# Minibinder design against a Lysobacter DUF6869 protein

The target is a DUF6869 domain-containing protein from Lysobacter, and the sequence used may be just one domain of it. The site is mostly helical and rich in acidic side chains, with exposed aromatic patches and a tryptophan on a loop.

Target sequence: MAWPFDSEEQLDEWVEAFIEEHKEEPPEDPDALEAFFQAKAAATNQSSDIETLLSDPEMFAIHQGHEEDVWRFILKVIARRPPKHVLGYLAAGLLEDLIAFRGWQFIDRIEAEAEKDPLFRNTLHGVWRNASSEEIWERVVRARGEEKDLLH

Starting binder, 68 residues: MMTRLAFLYFLRYALFRFSNHVEKIEDASELDRRIIEYIESIDEEKLDEEERYLVRRLRRVIKELKER

This is the structural model for those sequences.
Amino acid sequence: MAWPFDSEEQLDEWVEAFIEEHKEEPPEDPDALEAFFQAKAAATNQSSDIETLLSDPEMFAIHQGHEEDVWRFILKVIARRPPKHVLGYLAAGLLEDLIAFRGWQFIDRIEAEAEKDPLFRNTLHGVWRNASSEEIWERVVRARGEEKDLLH
Amino acid sequence: MMTRLAFLYFLRYALFRFSNHVEKIEDASELDRRIIEYIESIDEEKLDEEERYLVRRLRRVIKELKER
Repeated sequence: MAWPFDSEEQLDEWVEAFIEEHKEEPPEDPDALEAFFQAKAAATNQSSDIETLLSDPEMFAIHQGHEEDVWRFILKVIARRPPKHVLGYLAAGLLEDLIAFRGWQFIDRIEAEAEKDPLFRNTLHGVWRNASSEEIWERVVRARGEEKDLLH
Repeated sequence: MMTRLAFLYFLRYALFRFSNHVEKIEDASELDRRIIEYIESIDEEKLDEEERYLVRRLRRVIKELKER
């Protein structure tokens, strides 16, 4: 499975795979952290359902013109109401990249979604400015509001 | 040494942590401080394009946390 999606069913499969892949919290023990990610990587290499999400160049899909599919993916992940750390991965990854490199294209939709969905609004708190222009970033900060309680 | 895939998982986890668990560098936990030290030790010239992109993002985040 790769960008772009051939069907809505493919997109839904990727959404479920993303949530499943990130639902387990890593240990807080620094000495256990490397072993955790080594085990996770070994399991992922044996699963065809997740390989595409973690392979090159999945994090660059926005630069390759697949930004609309990325937007739909983000919305579908949030719609599943996954655990907050899954939303954190989503925010610091695809959502941040979408805003950083396509902010002008999505900012109106981001504002609208943040207004109607408190979980989307809270997910924006996991986004760093990255390469966003000052104008886009100020709009993101305004849209997310000040409340962070929903992320912990 | 982590494999490439394990390293990518780790880098994305670090991004998540600094977005959700750290607002200022003085609030960083022992785990976060060790992650920061590790990220700062990386030689970008030995990384592929995806790894380098994530490390550069992390370095910008760390710089911002230190400046708050």

The structures and binding effects described here were all computed, so however plausible, they remain unmeasured predictions.

The binder began with three helices. Helix 1 ran across target Phe37 and Tyr89, helix 2 touched target Pro30 and Asp31, and helix 3 reached from target Asp56 past Glu96 and Asp97 to Trp128. In each trial a script changed the best design so far, called the parent.

## Trial 1: Tyr9→Phe

Tyr9→Phe, in binder helix 1, left computed binding about where it was. The tyrosine had hydrogen-bonded to target Glu21 and Thr44 while resting against Phe37, Lys40, Ala41, Thr44 and Leu54. Phenylalanine gave up the hydrogen bonds but kept that packing and also touched target Glu21 and His22. The hydroxyl therefore seemed to offer little net benefit. The starting design remained the parent.

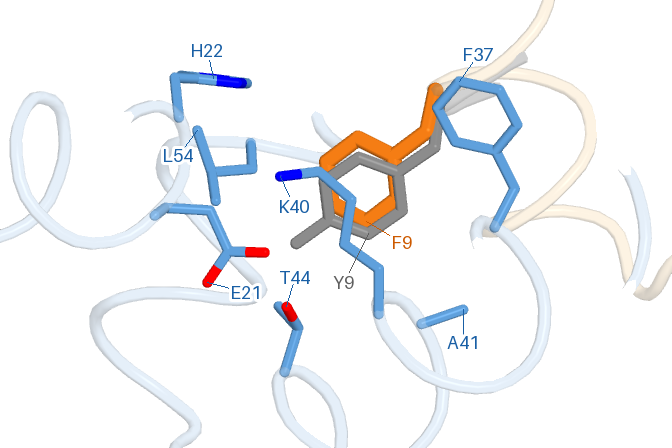
Tyr9→Phe near target Glu21, Phe37 and Thr44, with the old side chain in gray, the new one in orange and target residues in blue. These views use one predicted model apiece and draw its polar contacts as dashes; a bond that most other predictions lack is treated as absent in the text.

## Trial 2: Arg68→Lys

With Arg68→Lys at the binder's C-terminus, predicted affinity was essentially unchanged. Arginine had leaned on target Trp128, whereas lysine made no lasting contact with the target. A guanidinium group can stack on an indole ring, but at a probably mobile chain end this appeared to be worth little. The change was not kept.

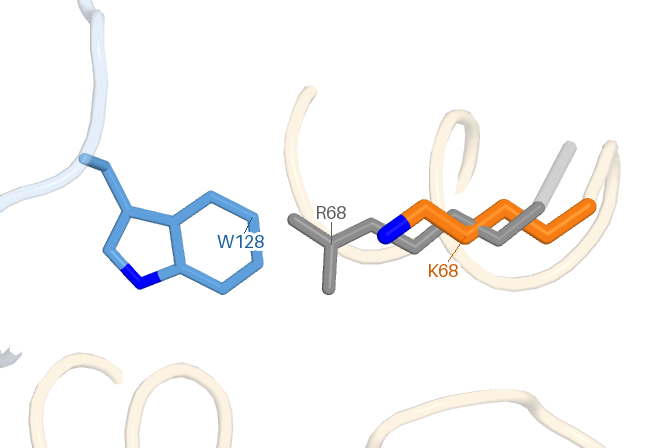
Arg68→Lys shown with target Trp128.

## Trial 3: Phe16→Val

Phe16→Val, further along helix 1, was predicted to bind about as well as the parent. The ring had covered target His85, Gly88 and Tyr89. The smaller valine reached only the latter two, and binder Tyr13 also lost touch with target Tyr89. Extra nonpolar bulk at position 16 apparently contributed little by itself. The parent stayed as it was.

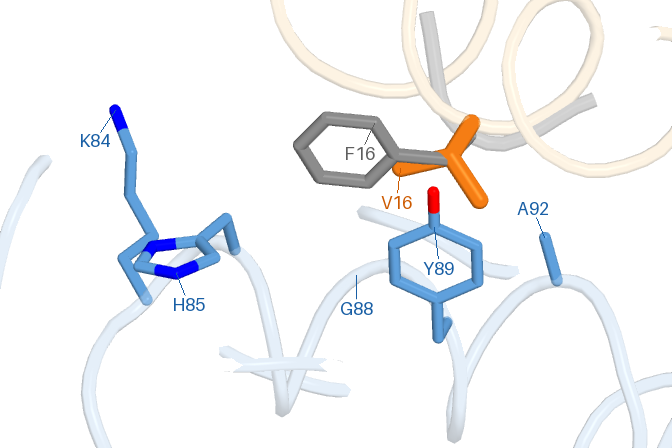
Phe16→Val beside target His85, Gly88 and Tyr89.

## Trial 4: Tyr13→Phe/Glu50→Lys

The pair Tyr13→Phe/Glu50→Lys made no appreciable difference to computed binding. In helix 1, phenylalanine sat against target Pro26, Leu33, Phe37 and Tyr89, just as tyrosine had. In helix 3, Glu50 had placed a negative charge near target Asp56. Lysine turned this into a salt bridge and also touched target Ser55, Pro57 and Phe60, although binder Tyr53 lost contact with target Phe101. The better charge match brought no net gain, perhaps because water screens such surface pairs. Neither change was retained.

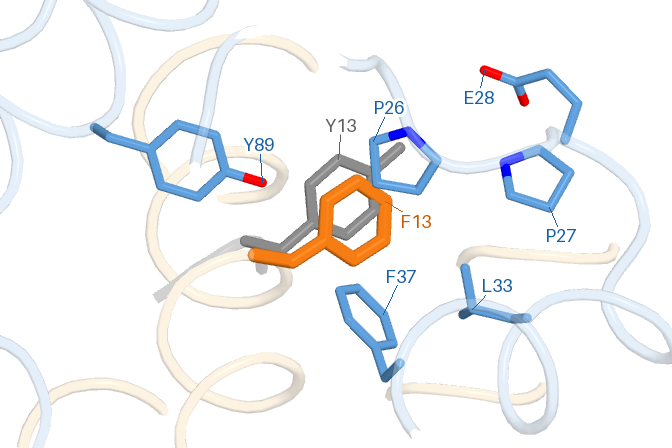
Tyr13→Phe among target Pro26, Leu33, Phe37 and Tyr89.

## Trial 5: Thr3→Ser/Phe16→Tyr

Computed binding went up with Thr3→Ser/Phe16→Tyr. Position 3, in the binder's N-terminal loop, kept its backbone hydrogen bond to target Gln38, and Tyr16 lay against the same target residues as phenylalanine: His85, Gly88 and Tyr89. Elsewhere, binder His21, Ile35 and Glu50 picked up contacts with target His152, Leu33 and Pro57, respectively. The changed residues' own contacts did not explain the gain, and this trial could not divide the credit between them. Both were carried into the new parent.

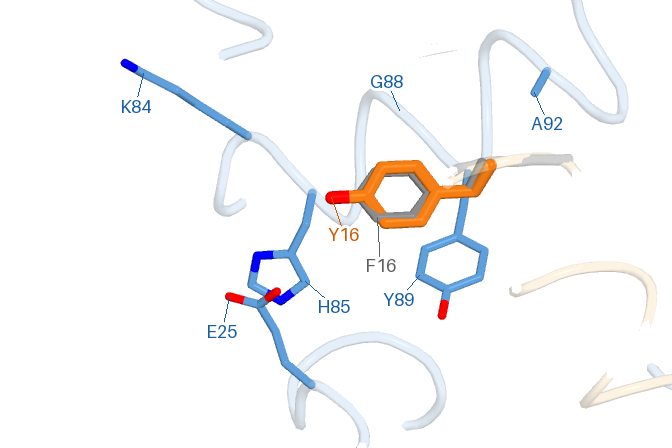
Phe16→Tyr with target Glu25, His85, Gly88 and Tyr89.

## Trial 6: Tyr9→Arg

The binder carrying Tyr9→Arg was predicted to bind more tightly. Arginine replaced the tyrosine's hydrogen bond to target Glu21 with a salt bridge, still hydrogen-bonded to Thr44, and packed along Phe37, Lys40 and Leu54. Binder Asn20 also gained contact with target Leu151. A long, flexible side chain plausibly fitted this partly nonpolar, partly acidic patch better than a rigid ring, although the share due to charge was unclear. Arg9 was kept.

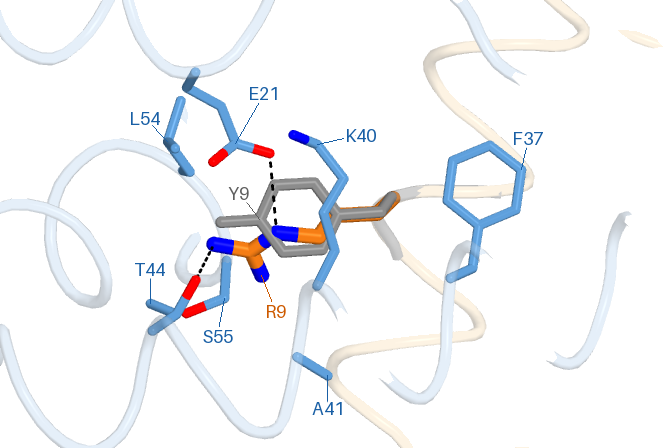
Tyr9→Arg near target Glu21, Phe37, Lys40, Thr44 and Leu54.

## Trial 7: Leu58→Ala

Leu58→Ala, in helix 3, was expected to reduce affinity. Neither residue made a stable contact with the target, yet the interface shifted along helix 1. Binder Tyr16 lost target Tyr89, binder Arg17 lost its salt bridge to target Glu28, and the backbone of binder Ser19 no longer hydrogen-bonded to target Trp128. New contacts from binder Ser3, Arg9 and Arg12 did not compensate. Leucine may have supported the binder's own core, holding the contact helices in place, and it stayed in the parent.

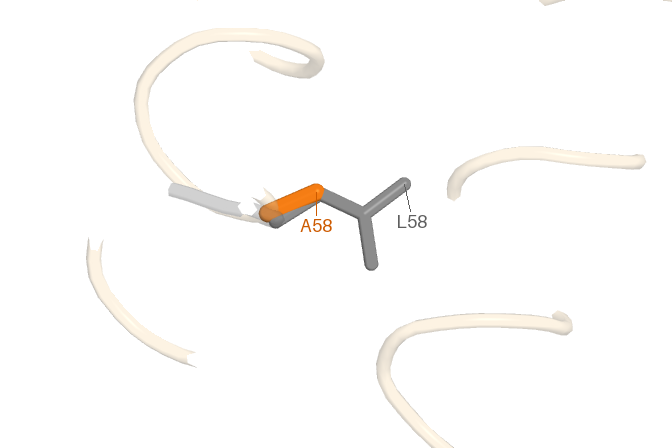
Leu58→Ala, with no target residue near enough to be drawn.

## Trial 8: Val61→Ile/Arg68→Gln

Computed binding went down for Val61→Ile/Arg68→Gln. Isoleucine, in helix 3, packed against target Trp128 as valine had, while glutamine lost the terminal arginine's marginal contact with that ring. The backbone hydrogen bond from binder Ser19 to target Trp128 also disappeared. Extra bulk at position 61 might have disturbed the fit, or the lost positive charge at 68 might have mattered on an acidic target. The two could not be separated, and both changes were dropped.

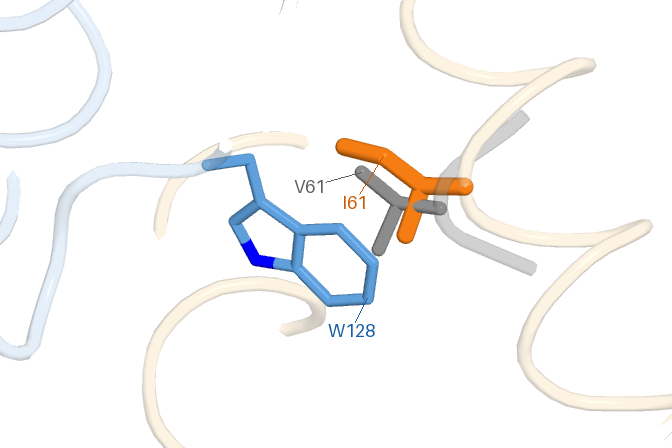
Val61→Ile next to target Trp128.

## Trial 9: Tyr16→Phe

Tyr16→Phe was predicted to bind much more weakly. Phenylalanine still lay against target His85, Gly88 and Tyr89 and even added Leu151, while binder Ser19 again lost its backbone hydrogen bond to target Trp128. These modest shifts did not account for so large a fall.

This reversal did isolate the hydroxyl, suggesting that Tyr16 had contributed to the gain in trial 5. A polar tip may suit the surroundings or help set the binder's position, though no specific hydrogen-bond partner was evident. The parent kept tyrosine.

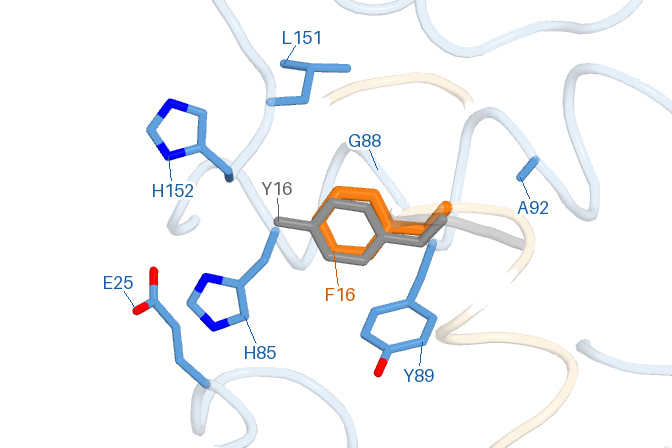
Tyr16→Phe with target His85, Gly88, Tyr89 and Leu151.

## Trial 10: Arg57→Lys

The conservative change Arg57→Lys, in helix 3, was expected to enhance affinity. Both side chains formed salt bridges with target Glu96 and Asp97 and hydrogen-bonded to the backbone of Ala92. The differences lay in helix 1, where binder Arg12 gained contact with target Tyr89 and binder Leu15 with target Ala92. Lysine's compact charged end may have satisfied the acidic pair while letting the neighboring helix settle closer. This design became the parent.

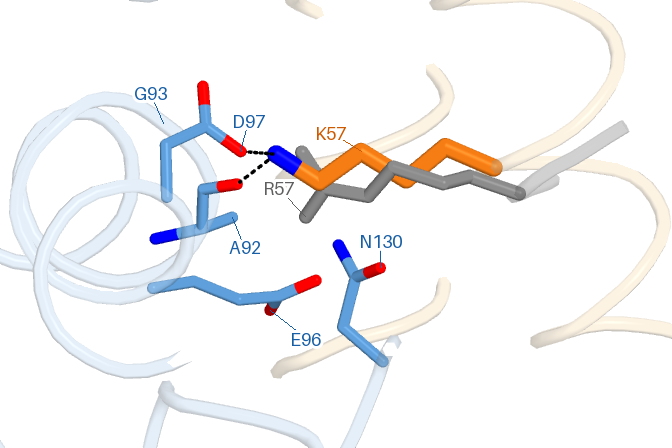
Arg57→Lys facing target Ala92, Glu96 and Asp97.

## Trial 11: Tyr13→Phe

Tested alone, Tyr13→Phe left predicted affinity roughly level. Either ring packed against target Pro26, Leu33, Phe37 and Tyr89. Binder Asn20 gained contact with target Gly126, and binder Arg12 lost target Tyr89. In agreement with trial 4, this largely nonpolar patch seemed indifferent to the hydroxyl, unlike the surroundings of binder position 16. Tyr13 remained.

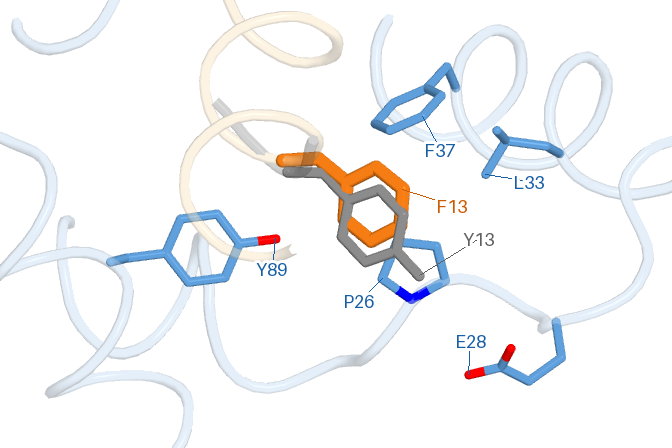
Tyr13→Phe against target Pro26, Leu33, Phe37 and Tyr89.

## Trial 12: Leu5→Lys/Val61→Lys

For Leu5→Lys/Val61→Lys, computed binding went up. Near the start of helix 1, leucine had rested on target Ala41, Thr44 and Leu54, whereas lysine lay against Glu51 instead. Binder Arg9 gained a salt bridge to that same glutamate. In helix 3, Lys61 preserved the packing on target Trp128 and added a salt bridge to Glu96. The backbone of binder Asn20 also hydrogen-bonded to target His152, while the contacts gained in trial 10 were lost.

Both changes put positive charge near acidic residues, a plausible source of the gain, but neither was tested alone. Both were carried forward.

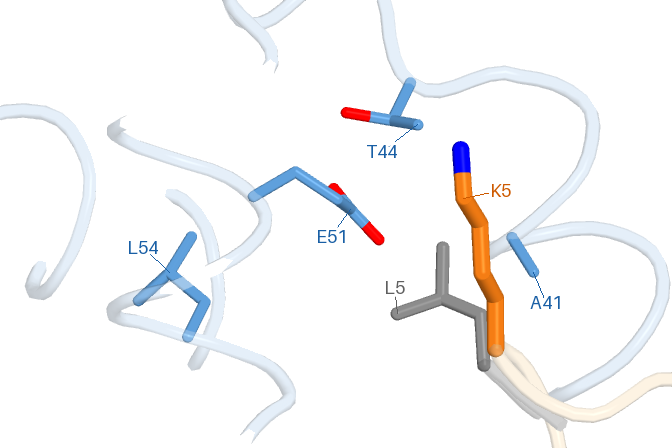
Leu5→Lys with target Ala41, Thr44, Glu51 and Leu54.

## Trial 13: Phe18→Asp/Glu64→Asp

The Phe18→Asp/Glu64→Asp variant was predicted to bind more weakly. Position 18, in helix 1, only grazed target Trp128 before and after, and position 64, in helix 3, stayed against that ring. However, binder Ser19, Asn20 and His21 lost their packing on target Trp128, Leu151 and His152, respectively. Aspartate is a poor helix former, and at position 18 it also replaced a large hydrophobic group with a negative charge, so the end of helix 1 may have loosened. Either change could have been responsible, and neither was kept.

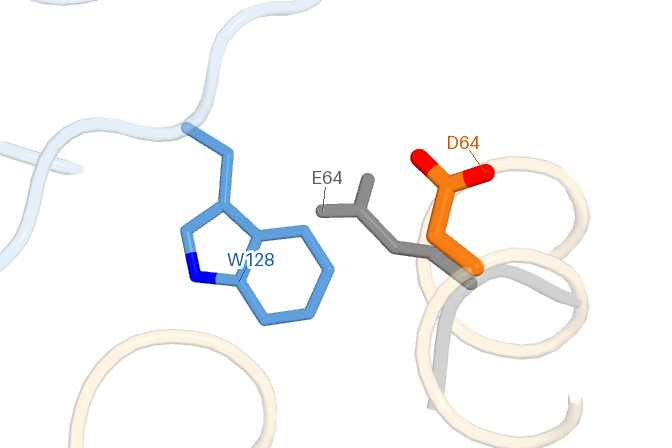
Glu64→Asp beside target Trp128.

## Trial 14: Lys5→Tyr/Tyr16→His

Lys5→Tyr/Tyr16→His had little effect on expected affinity. Tyr5 lay against target Glu51 as lysine had, and His16 retained the contacts with target His85, Gly88 and Tyr89. Unless the changes offset each other, position 5 did not require a positive charge, and histidine could stand in at position 16. That would fit a preference there for a ring bearing a polar group. The parent was unchanged.

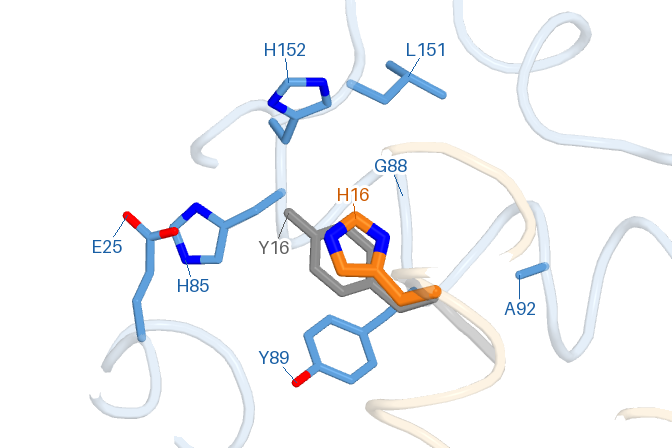
Tyr16→His near target His85, Gly88 and Tyr89.

## Trial 15: Met2→Leu/Arg9→Lys

Computed binding held steady with Met2→Leu/Arg9→Lys. In the N-terminal loop, leucine took over methionine's packing on target Glu34 and Gln38. Lys9 kept the arginine's salt bridges to target Glu21 and Glu51, added another to Asp49, and lay along Phe37, Lys40 and Ala41. Binder Ala6, Leu8 and Glu50 lost contacts with target Gln38, Ser55 and Pro57, respectively, which may have canceled any benefit. Neither change was adopted.

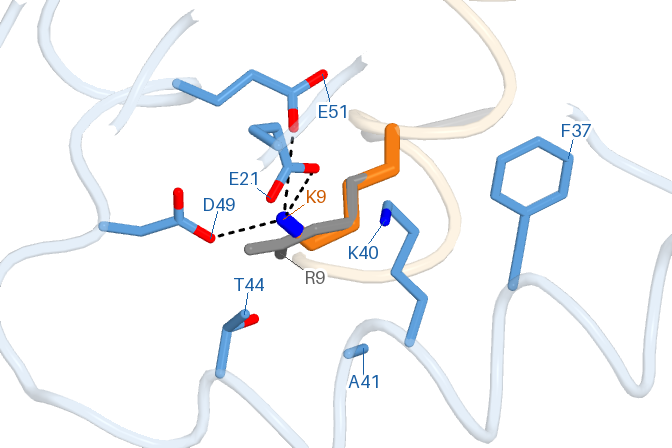
Arg9→Lys among target Glu21, Phe37, Asp49 and Glu51.

## Trial 16: Arg9→Met

Arg9→Met was predicted to bind about as tightly as the parent. Methionine gave up the salt bridges to target Glu21 and Glu51 but packed on Phe37, Lys40 and Ala41, and binder Lys5 gained contact with target Ala41. Charge at position 9 thus appeared dispensable, at least with Lys5 nearby. What arginine, lysine and methionine share is a long, flexible chain, which may have mattered more. Arg9 stayed in place.

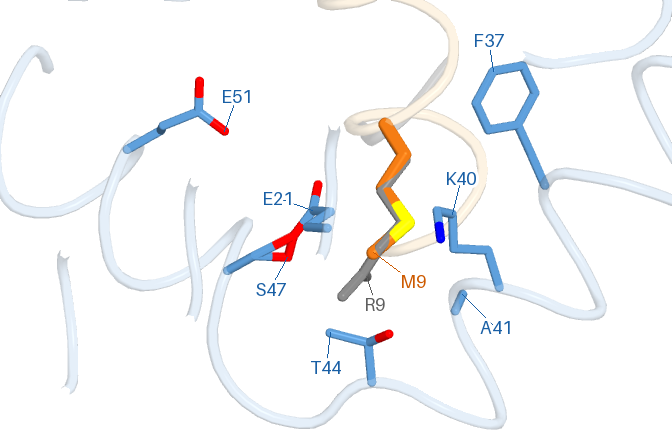
Arg9→Met with target Glu21, Phe37, Lys40, Ala41 and Glu51.

## Trial 17: Arg12→Lys/Lys61→Val

Together, Arg12→Lys/Lys61→Val were expected to reduce affinity. In helix 1, Arg12 had packed on target Leu54, hydrogen-bonded to its backbone and formed a salt bridge with Glu58. Lysine kept the salt bridge but shifted to the backbone of target Leu53, Ser55 and Asp56. Val61 still touched target Trp128 but could not pair with Glu96. Binder Asn20 lost its backbone hydrogen bond to target His152, although binder Arg17 regained a salt bridge to target Glu28.

Read alongside trial 12, this was consistent with a useful Lys61 salt bridge, but the change at position 12 could also have caused the decline. Both changes were discarded.

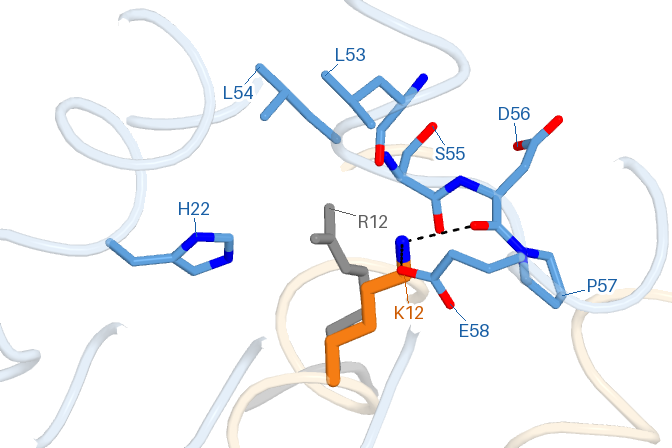
Arg12→Lys beside target Leu53, Leu54, Ser55, Asp56 and Glu58.

## The resulting design

The best design came from trial 12 and carried Thr3→Ser/Leu5→Lys/Tyr9→Arg/Phe16→Tyr/Arg57→Lys/Val61→Lys. It was predicted to bind far more tightly than the starting binder, and its interface was modelled with confidence.

Final binder: MMSRKAFLRFLRYALYRFSNHVEKIEDASELDRRIIEYIESIDEEKLDEEERYLVRKLRRKIKELKER

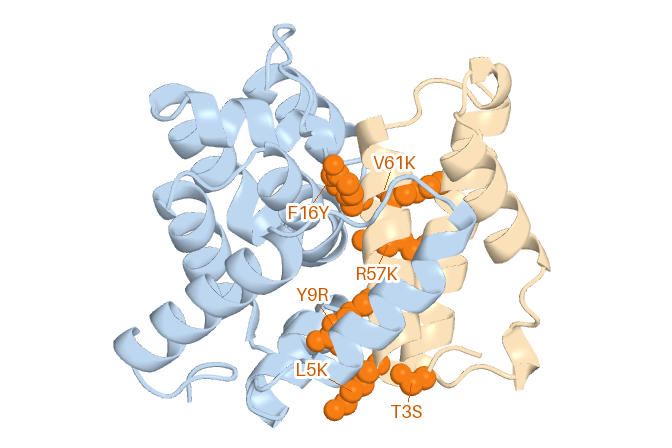
The whole final complex, with the target in pale blue, the binder in pale orange and the side chains that differ from the start as orange spheres.

## What this target wants from a binder

Along binder helix 1, the predictions favored a long, flexible side chain at position 9, over target Phe37 and near Glu21 and Glu51. Arginine did well there, with methionine and probably lysine as equals. Either tyrosine or phenylalanine served at position 13, against target Pro26, Leu33, Phe37 and Tyr89. Position 16, on target His85, Gly88 and Tyr89, was more selective, favoring tyrosine or possibly histidine.

Along helix 3, the predictions favored lysine over arginine at position 57, facing target Glu96 and Asp97. They also supported lysine at 61, between target Glu96 and Trp128, and arginine at 12 in helix 1, near target Glu58, though only through paired changes.

The clearest things to avoid were phenylalanine at binder position 16 and alanine in place of Leu58, even though that leucine made no steady target contact. The pairs Phe18→Asp/Glu64→Asp and Val61→Ile/Arg68→Gln also lowered computed binding, each while disturbing contacts around target Trp128. Finally, new salt bridges at binder positions 9 and 50 did not always raise predicted affinity, so positive charge seemed to help on this acidic surface only where the side chain also fitted.